Supplementary Note: Sequential mutations in a nanobody directed at a YkuS family protein

The target is a YkuS family protein from Sporomusaceae, possibly a single domain of it: MQGLIAIEKNLSRLADLLETEGYDVVSLDNTNIESVDAIVVSGADNNLMNMQDILVHVPIINASGKSTEEILEELERL

The starting binder is a nanobody, and both chains are numbered sequentially as shown: QVQLQESGGGLVQAGGSLRLSCAASGSIIGTYTAGWYRQAPGKQREFVAISYADFNYPAGSVKGRFTISRDNAKNTVYLQMNSLEPEDTAVYYCNVGRNKKDYWGQGTQVTVSA

Computed backbone of the complex, before any changes:
């Protein structure tokens, strides 16, 4: 399993799970977000949700309303 | 508690420039997202630009004409608007997001005459 995932700071438990699954995880505010393989956001920040219209080559996964297993499945399909 | 104040709006002729400011006050410490939005009468609010840490991008519809920036020492976010067109006429709002909350300013009117 390979992948560099940028994750919103308030999702620390999900970040820990993703590291257990073999992903490299960095904080969204402390990385070059154009160079990561995916971005995971909480869905609570309206500004971050608009990045889909800007970052054409970086998938953005909205964690709101999803189980951790659903998020993992989305990441695996990338 | 965060309070936002937009300024810099006004009347400008097509082809002109304006710089909007969004000053954040209150207990804003640490990293926050900021965005500019606009709403013309009878239209949905439209995303214009985002700033987060060193990540600063305009929306596609204004790319090349608008630039977002910030001054963290002053807790202020800017929107530089160049080559303005009458279609840019709207109330411009800033939004700041932090800790699962977002805050809106009251808006500043930008009017671009032909």
């Amino acid at each position: 399993m390979q992948g560099l995932i940028a994750i919103e700071k308030n999702l620390s438990r999900l970040a820990d799970l993703l590291e257990t699954e073999g992903y490299d995880v960095v904080s969204l505010d402390n990385t070059n977000i154009e160079s990561v393989d995916a971005i995971v956001v909480s869905g609570a920040d309206n500004n971050l949700m608009n990045m889909q219209d800007i970052l054409v080559h970086v998938p953005i996964i909205n964690a709101s309303g999803k189980s951790t297993e659903e998020i993992l499945e989305e990441l695996e399909r990338l | 508690q965060v309070q936002l104040q937009e300024s810099g709006g006004g009347l400008v002729q097509a082809g002109g420039s304006l710089r909007l400011s969004c000053a954040a006050s209150g207990s804003i410490i640490g990293t926050y997202t900021a965005g500019w939005y606009r709403q013309a009468p009878g239209k949905q609010r439209e995303f214009v630009a985002i700033s987060y840490a060193d990540f600063n991008y305009p929306a596609g519809s204004v790319k090349g004409r608008f630039t977002i920036s910030r001054d963290n020492a002053k807790n202020t976010v800017y929107l530089q608007m160049n080559s303005l067109e009458p279609e840019d006429t709207a109330v411009y709002y800033c939004n700041v997001g932090r800790n699962k909350k977002d805050y809106w300013g009251q808006g500043t009117q930008v009017t671009v005459s032909a």

All structures and effects described here were computed with a structural model; they are likely, but none has been verified by measurement.

1. The first candidate combined two mutations in the starting nanobody, the first baseline: A to P at position 34, in CDR1, and Y to F at position 52, in CDR2. A34 made only marginal contact with target N47, whereas Y52 lay against target L28, D29 and L48. For this double variant, binding to the target probably deteriorated sharply, and the baseline was kept. The model did not settle on a binding position, so no new contacts could be read. Proline restricts the backbone and may have disturbed CDR1, but this pair alone could not separate the two mutations.

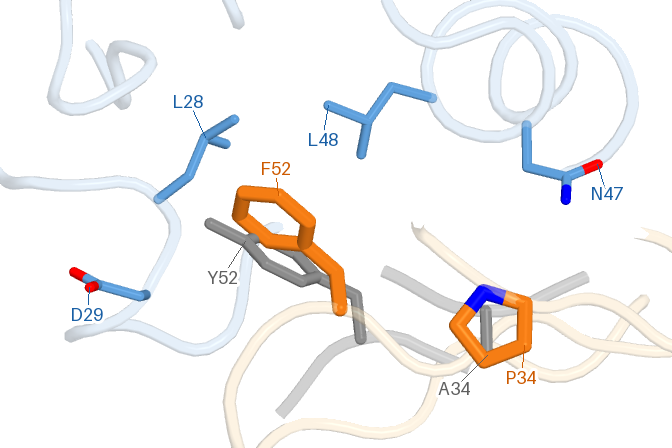
Close-up of the Y52F and A34P mutations, with the old side chains in gray, the new ones in orange and target residues L28, D29, N47 and L48 in blue. In every panel, a dashed line is a polar contact in that particular model; the discussion ignores those that don't recur across predictions.

2. The next candidate carried F to V at position 55, in CDR2. The phenylalanine rested on target I33 and M51, two hydrophobic side chains. The F55V variant showed a large predicted loss of affinity, and the baseline stood. Its placement on the target was too uncertain to give contacts. Valine is hydrophobic too, but it is smaller and has no aromatic ring, so it probably could not cover the same surface.

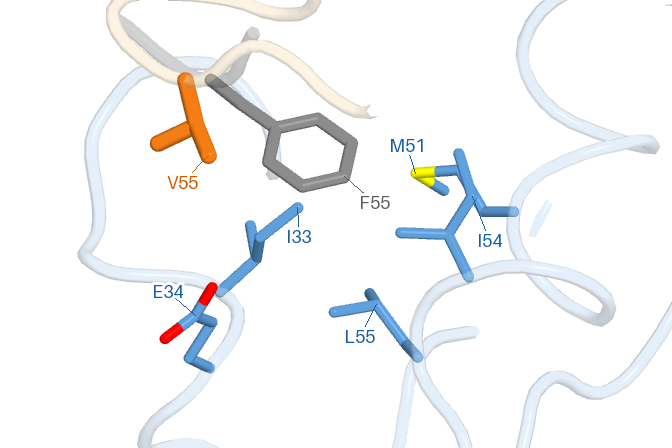
Close-up of the F55V mutation, with the variant laid onto the earlier design's pose and target residues I33, E34, M51, I54 and L55 drawn.

3. Two mutations were then made together: Y to N at position 57, in CDR2, and V to T at position 96, in CDR3. Y57 hydrogen-bonded to target E34 and packed against E34 and I54; V96 sat at the margin of N47. Set against the target, this candidate was predicted to show no real change from the baseline, which was retained. N57 kept only I54, and T96 remained marginal. Binder T31 no longer packed on D29, while binder F55 now reached E34 and I54. Those added phenylalanine contacts may have offset what the tyrosine gave up.

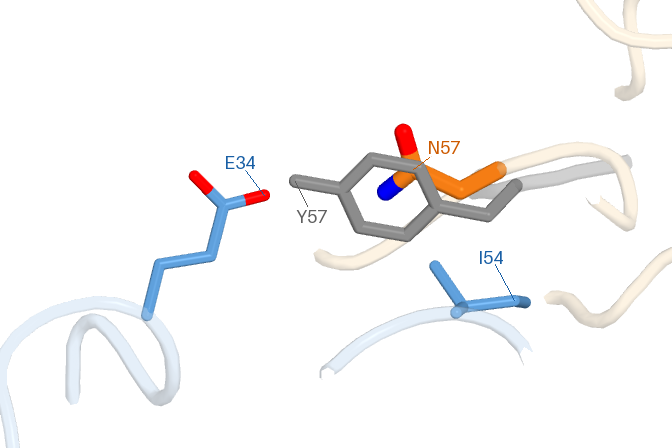
Close-up of the Y57N mutation, with target residues E34 and I54 drawn.

4. In CDR3, R was changed to K at position 98. The arginine came only loosely near target D45. For the R98K variant, binding to the target probably persisted unchanged, and the baseline was not replaced. K98 stayed just as loosely near D45. Both side chains are positively charged, and at so slight a contact the exchange probably had little to alter.

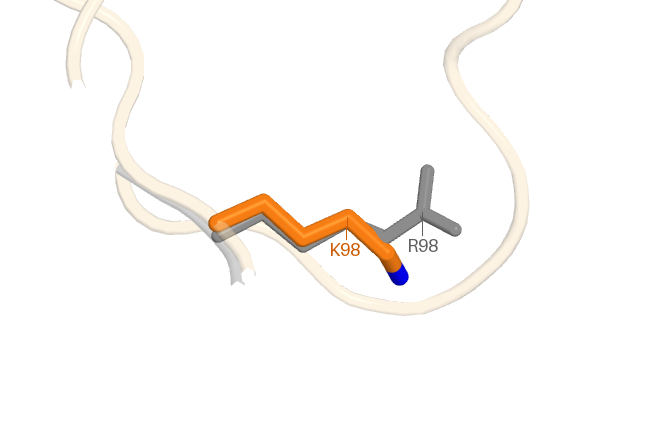
Close-up of the R98K mutation, where no target residue is close enough to be drawn.

5. This candidate paired G to V at position 35, in CDR1, with Y to L at position 57, in CDR2. G35 formed a hydrogen bond to target N47 through its own backbone, and Y57 bonded to and packed on E34 while also touching I54. The double variant had a plain predicted loss of affinity, leaving the baseline in place. V35 packed on N47 without the backbone hydrogen bond, and L57 still touched E34 and I54. Elsewhere, binder N95 lost its backbone hydrogen bond to N47, T31 lost D29 and I50 lost L48, although A59 gained I54. A side chain at a position that had none may have disturbed the contacts around N47, but the two mutations were not separated.

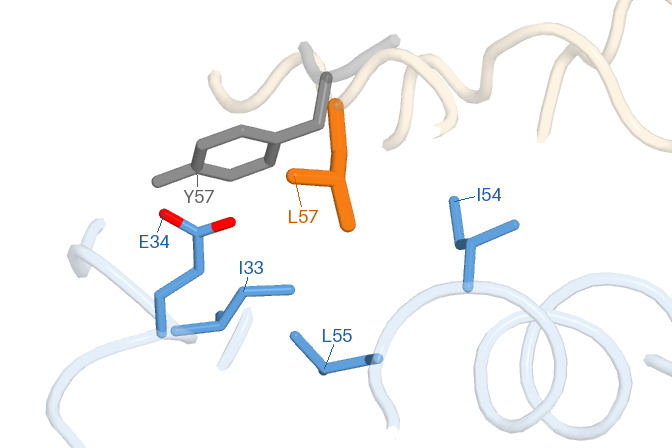
Close-up of the Y57L mutation, with the old binder laid onto the new pose and target residues I33, E34, I54 and L55 drawn.

6. The A to P mutation at position 34 was next made by itself. The alanine, in CDR1, had only a fringe contact with target N47. Relative to the baseline, the candidate was a large predicted regression, and it was set aside. No dependable placement emerged. With so little contact to lose, the likelier cause is proline's restraint on the CDR1 backbone. The mutation was therefore enough by itself to produce a failure like that of the first candidate.

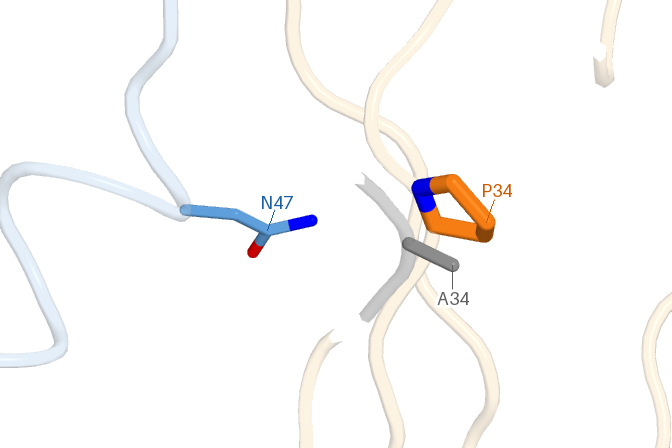
Close-up of the A34P mutation, with target residue N47 drawn.

7. Position 34 was changed from A to L together with N to T at position 95, in CDR3. N95 held target N47 through hydrogen bonds from both its side chain and its backbone, while A34 met N47 only marginally. For this pair, binding to the target probably deteriorated by a wide margin, and the baseline remained. The variant had no reliable pose to examine. Threonine lacks asparagine's amide group, and leucine is much bulkier than alanine; either could have been harmful, and this candidate did not show which.

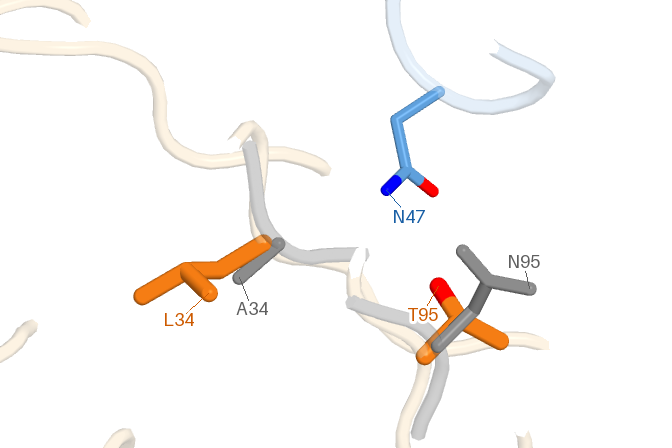
Close-up of the N95T and A34L mutations, with the variant laid onto the earlier design's pose and target residue N47 drawn.

8. Two CDR1 mutations were made together: I to N at position 28 and T to A at position 31. I28 had no steady contact with the target, whereas T31 hydrogen-bonded to and packed on D29. The variant showed a plain predicted gain in affinity and became the new baseline, so N28 and A31 were carried into every later candidate. Neither new residue had a steady target contact. The contacts do not explain the gain, since a hydrogen bond was given up, and the share due to each mutation is unknown.

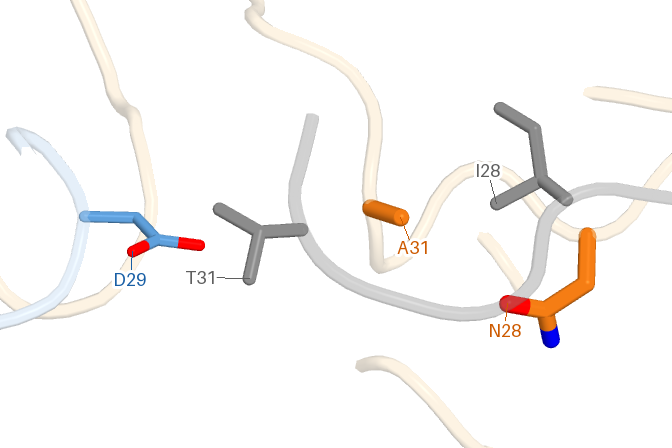
Close-up of the T31A and I28N mutations, with target residue D29 drawn.

9. On this new baseline, Y was changed to R at position 52 in CDR2. The tyrosine packed on target L28, D29 and L48, a mix of hydrophobic and acidic residues. Compared with the baseline, the candidate was predicted to be far weaker, and it was not carried forward. The model gave no trustworthy placement. Arginine could in principle attract D29, but it is charged and has no aromatic ring to lay against the two leucines, which probably mattered more.

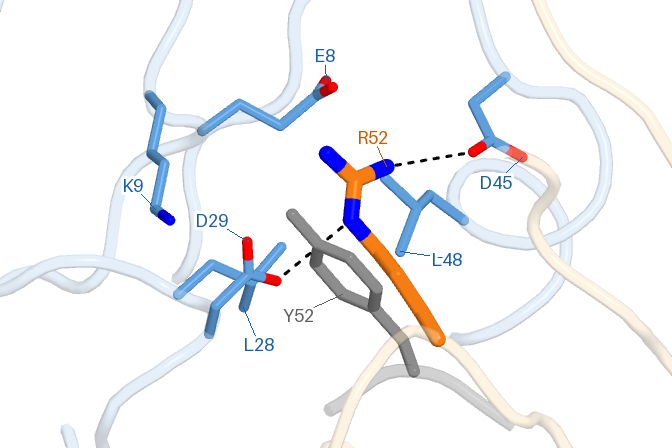
Close-up of the Y52R mutation, with target residues E8, K9, L28, D29, D45 and L48 drawn.

10. The glycine at position 35, in CDR1, was changed from G to N. Its backbone hydrogen-bonded to target N47. For the G35N variant, binding to the target probably deteriorated strongly, so glycine was kept. N35 packed on N47, but the backbone hydrogen bond was gone. Binder T33 also lost its hydrogen bond to N47, and binder D102 lost its bond to N46. As with valine at this position, a side chain was added beside N47 and polar contacts disappeared; crowding is a plausible reason.

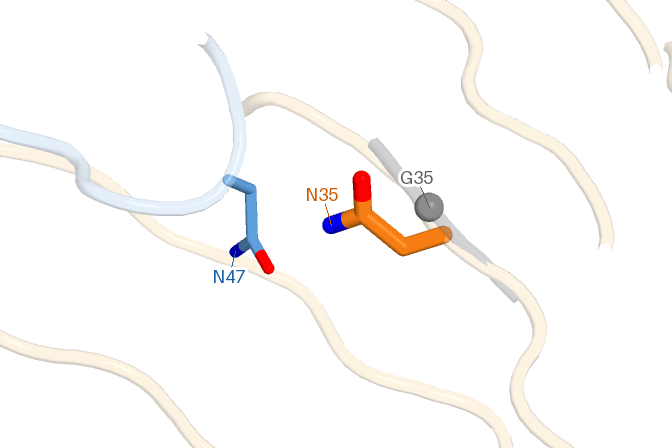
Close-up of the G35N mutation, with target residue N47 drawn.

11. Two CDR2 mutations followed: I to R at position 50 and A to G at position 53. I50 packed on target N47 and L48, and A53 on D29. The double variant had a large predicted loss of affinity, and the baseline was unchanged. Its pose was too poorly defined for contacts to be assigned. Placing a long, charged side chain where a hydrophobic one had met L48 is the likelier problem, though the contribution of A53G was not isolated.

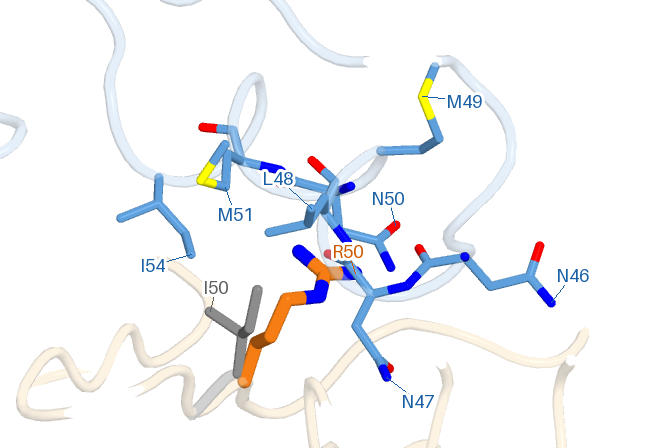
Close-up of the I50R mutation, with the variant laid onto the earlier design's pose and target residues N46, N47, L48, M49, N50, M51 and I54 drawn.

12. Position 52 was changed again, this time from Y to N. The tyrosine's partners were still target L28, D29 and L48. The candidate was predicted to be a severe regression from the baseline, and Y52 was retained. No settled binding position was found. Asparagine is polar and much smaller than tyrosine, so it probably could not replace the ring's contact with the leucines.

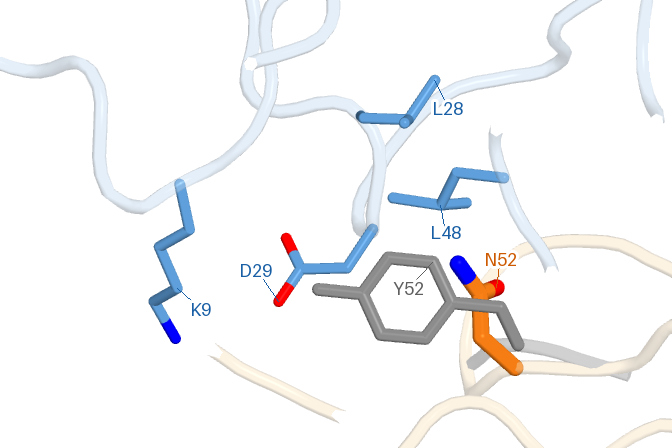
Close-up of the Y52N mutation, with the variant laid onto the earlier design's pose and target residues K9, L28, D29 and L48 drawn.

13. At position 50 in CDR2, I was changed to L. The isoleucine packed on target N47 and L48. For the I50L variant, binding to the target probably improved by a large margin. It became the new baseline, with L50 joining N28 and A31. L50 kept N47 and L48 and added I54. Around it, binder F47 gained D53, while F55 moved off L28, I33 and M51 and onto N30 and T31. Leucine matches isoleucine in size and hydrophobicity but branches differently, which may have let it reach I54.

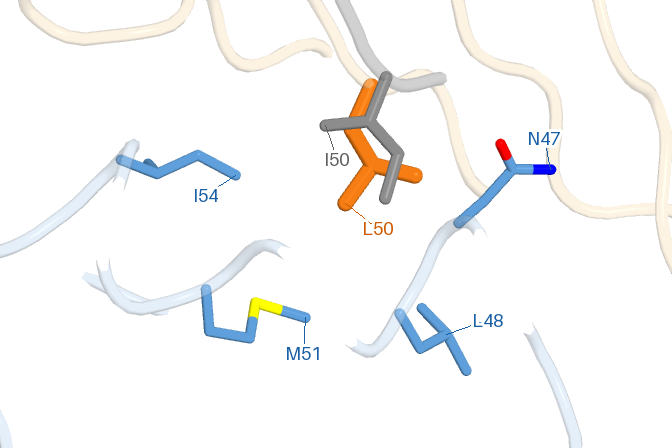
Close-up of the I50L mutation, with target residues N47, L48, M51 and I54 drawn.

14. This candidate joined Y to R at position 52 with A to Y at position 53, both in CDR2. Y52 packed on target L28, D29 and L48, and A53 on D29. The pair gave a large predicted loss of affinity, and the baseline held. No contacts could be assigned with any confidence. R52 had already failed alone on the previous baseline, so it probably weighed heavily here; what Y53 added cannot be told.

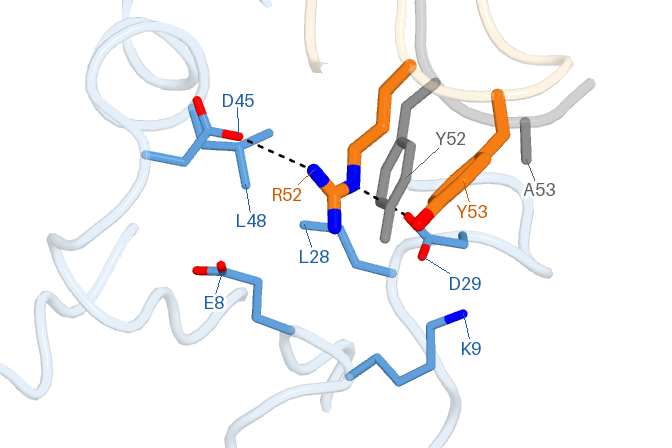
Close-up of the Y52R and A53Y mutations, with target residues E8, K9, L28, D29, D45 and L48 drawn.

15. The N to T mutation at position 95, in CDR3, was tested alone. In this baseline, N95 made a hydrogen bond to target N47. The candidate was predicted to fall far below the baseline, and N95 stayed. The model could not place it reliably. Threonine is polar but shorter and without an amide, so it probably could not replace asparagine opposite N47.

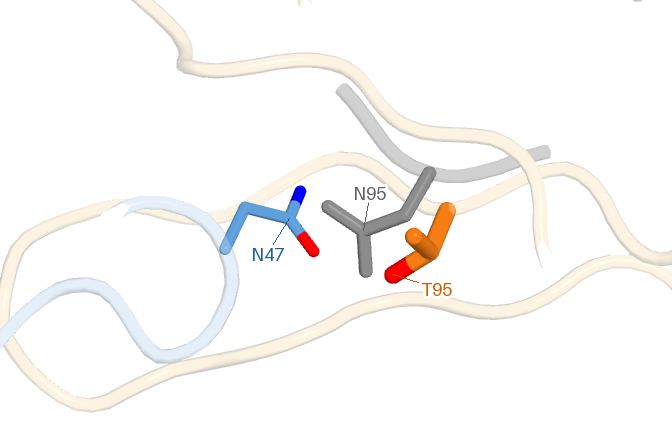
Close-up of the N95T mutation, with target residue N47 drawn.

16. Next, Y was changed to F at position 52, without any other mutation. The tyrosine packed on target L28, D29 and L48. For the Y52F variant, binding to the target probably deteriorated, plainly but not drastically, and tyrosine was kept. F52 touched the same three residues. The listed contacts therefore do not explain the loss; the missing hydroxyl, the only chemical difference, presumably contributed in some way they do not show.

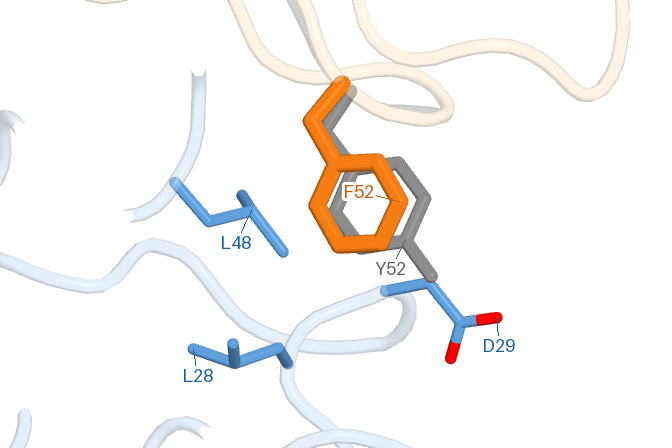
Close-up of the Y52F mutation, with target residues L28, D29 and L48 drawn.

17. Y to F at position 52 was then combined with R to H at position 98, in CDR3. Y52 had its usual contacts with target L28, D29 and L48, and R98 only skirted D45. The double variant showed a large predicted loss of affinity, and the baseline was kept. F52 touched L28, I33 and L48 but no longer D29, H98 still only skirted D45, and binder Y57 lost a hydrogen bond to the backbone of T31. The drop was larger than for Y52F alone, so histidine may have added harm, though its contacts do not show how.

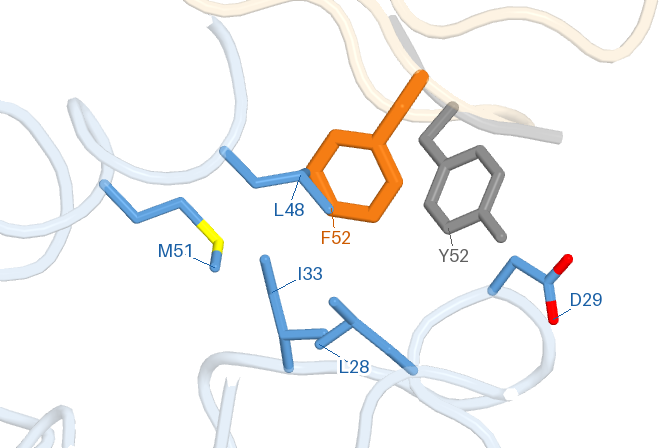
Close-up of the Y52F mutation, with target residues L28, D29, I33, L48 and M51 drawn.

18. In CDR1, T was changed to N at position 33. The threonine hydrogen-bonded to target D45 and N47, including a bond to N47 from its own backbone, and packed on D45, N47 and L48. The candidate was predicted to be a marked regression from the baseline, and T33 was retained. N33 kept a hydrogen bond and packing with N47 but lost D45 and L48, while binder K100 gained a backbone hydrogen bond to A44. Asparagine is larger than threonine and lacks its methyl group, which may have suited this spot less well.

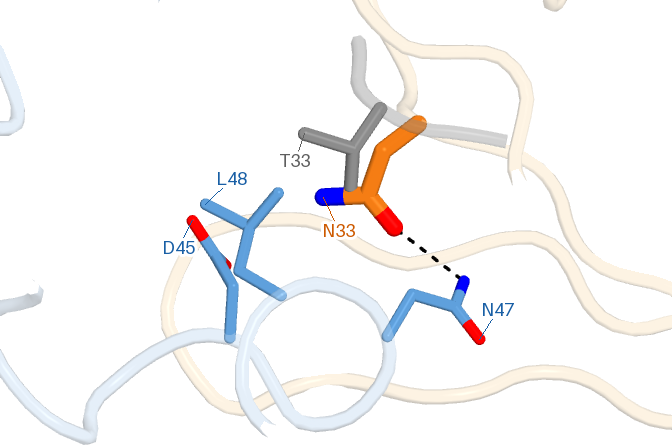
Close-up of the T33N mutation, with target residues D45, N47 and L48 drawn.

19. Another CDR2 pair changed L to R at position 50 and A to V at position 53. L50 packed on target N47, L48 and I54, and A53 on D29. For this variant, binding to the target probably deteriorated greatly, and the baseline was not replaced. No convincing pose was obtained. A charged arginine in place of a leucine that met L48 and I54 is the likelier cause, but the effect of V53 was not separated.

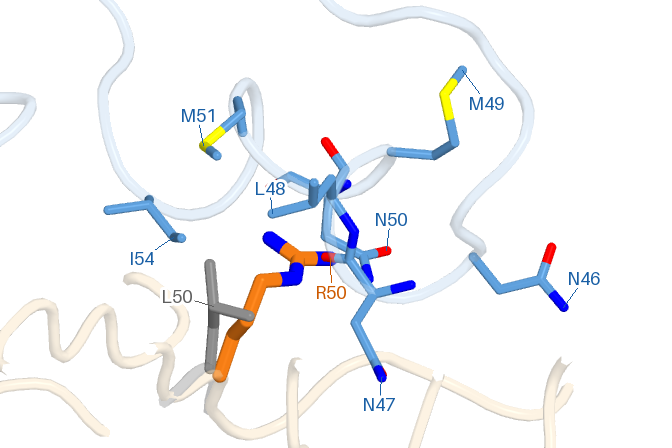
Close-up of the L50R mutation, with the variant laid onto the earlier design's pose and target residues N46, N47, L48, M49, N50, M51 and I54 drawn.

The overall best design was the one carrying I28N, T31A and I50L, predicted to bind far better than the starting nanobody, with moderate confidence in its modelled interface: QVQLQESGGGLVQAGGSLRLSCAASGSNIGAYTAGWYRQAPGKQREFVALSYADFNYPAGSVKGRFTISRDNAKNTVYLQMNSLEPEDTAVYYCNVGRNKKDYWGQGTQVTVSA

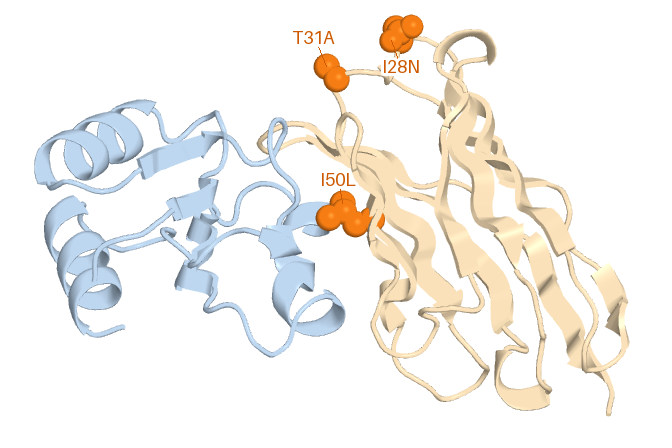
The whole final complex, with the target in pale blue, the binder in pale orange and the side chains that differ from the start as orange spheres.

Taken together, the predictions favor a binder that meets the target's N47 with small or polar residues and covers the nearby hydrophobic side chains with CDR2. Position 50 needs an uncharged, hydrophobic side chain: leucine was favored over isoleucine, and arginine failed on both occasions, each time alongside a change at position 53. Position 52 favors tyrosine. Phenylalanine kept the ring but was still predicted to be weaker, and arginine and asparagine did far worse. Position 55 favors a large aromatic residue over valine.

Around N47, threonine at position 33 and asparagine at position 95 are best kept, and position 35 should remain glycine. Asparagine there was harmful alone, while valine was tested only beside another mutation. At position 34, proline should be avoided; leucine remains unresolved because it came with N95T.

Other positions appear more forgiving. Lysine could stand in for arginine at position 98, while histidine there is doubtful. Position 57 accepted asparagine alongside V96T, and its leucine variant was weaker only in company with G35V. The direct contact of T31 with D29 seems dispensable, since the pair that removed it was favored, though the credit cannot be divided between A31 and N28. Position 53 was never changed alone, so its alanine is a cautious choice, not an established need.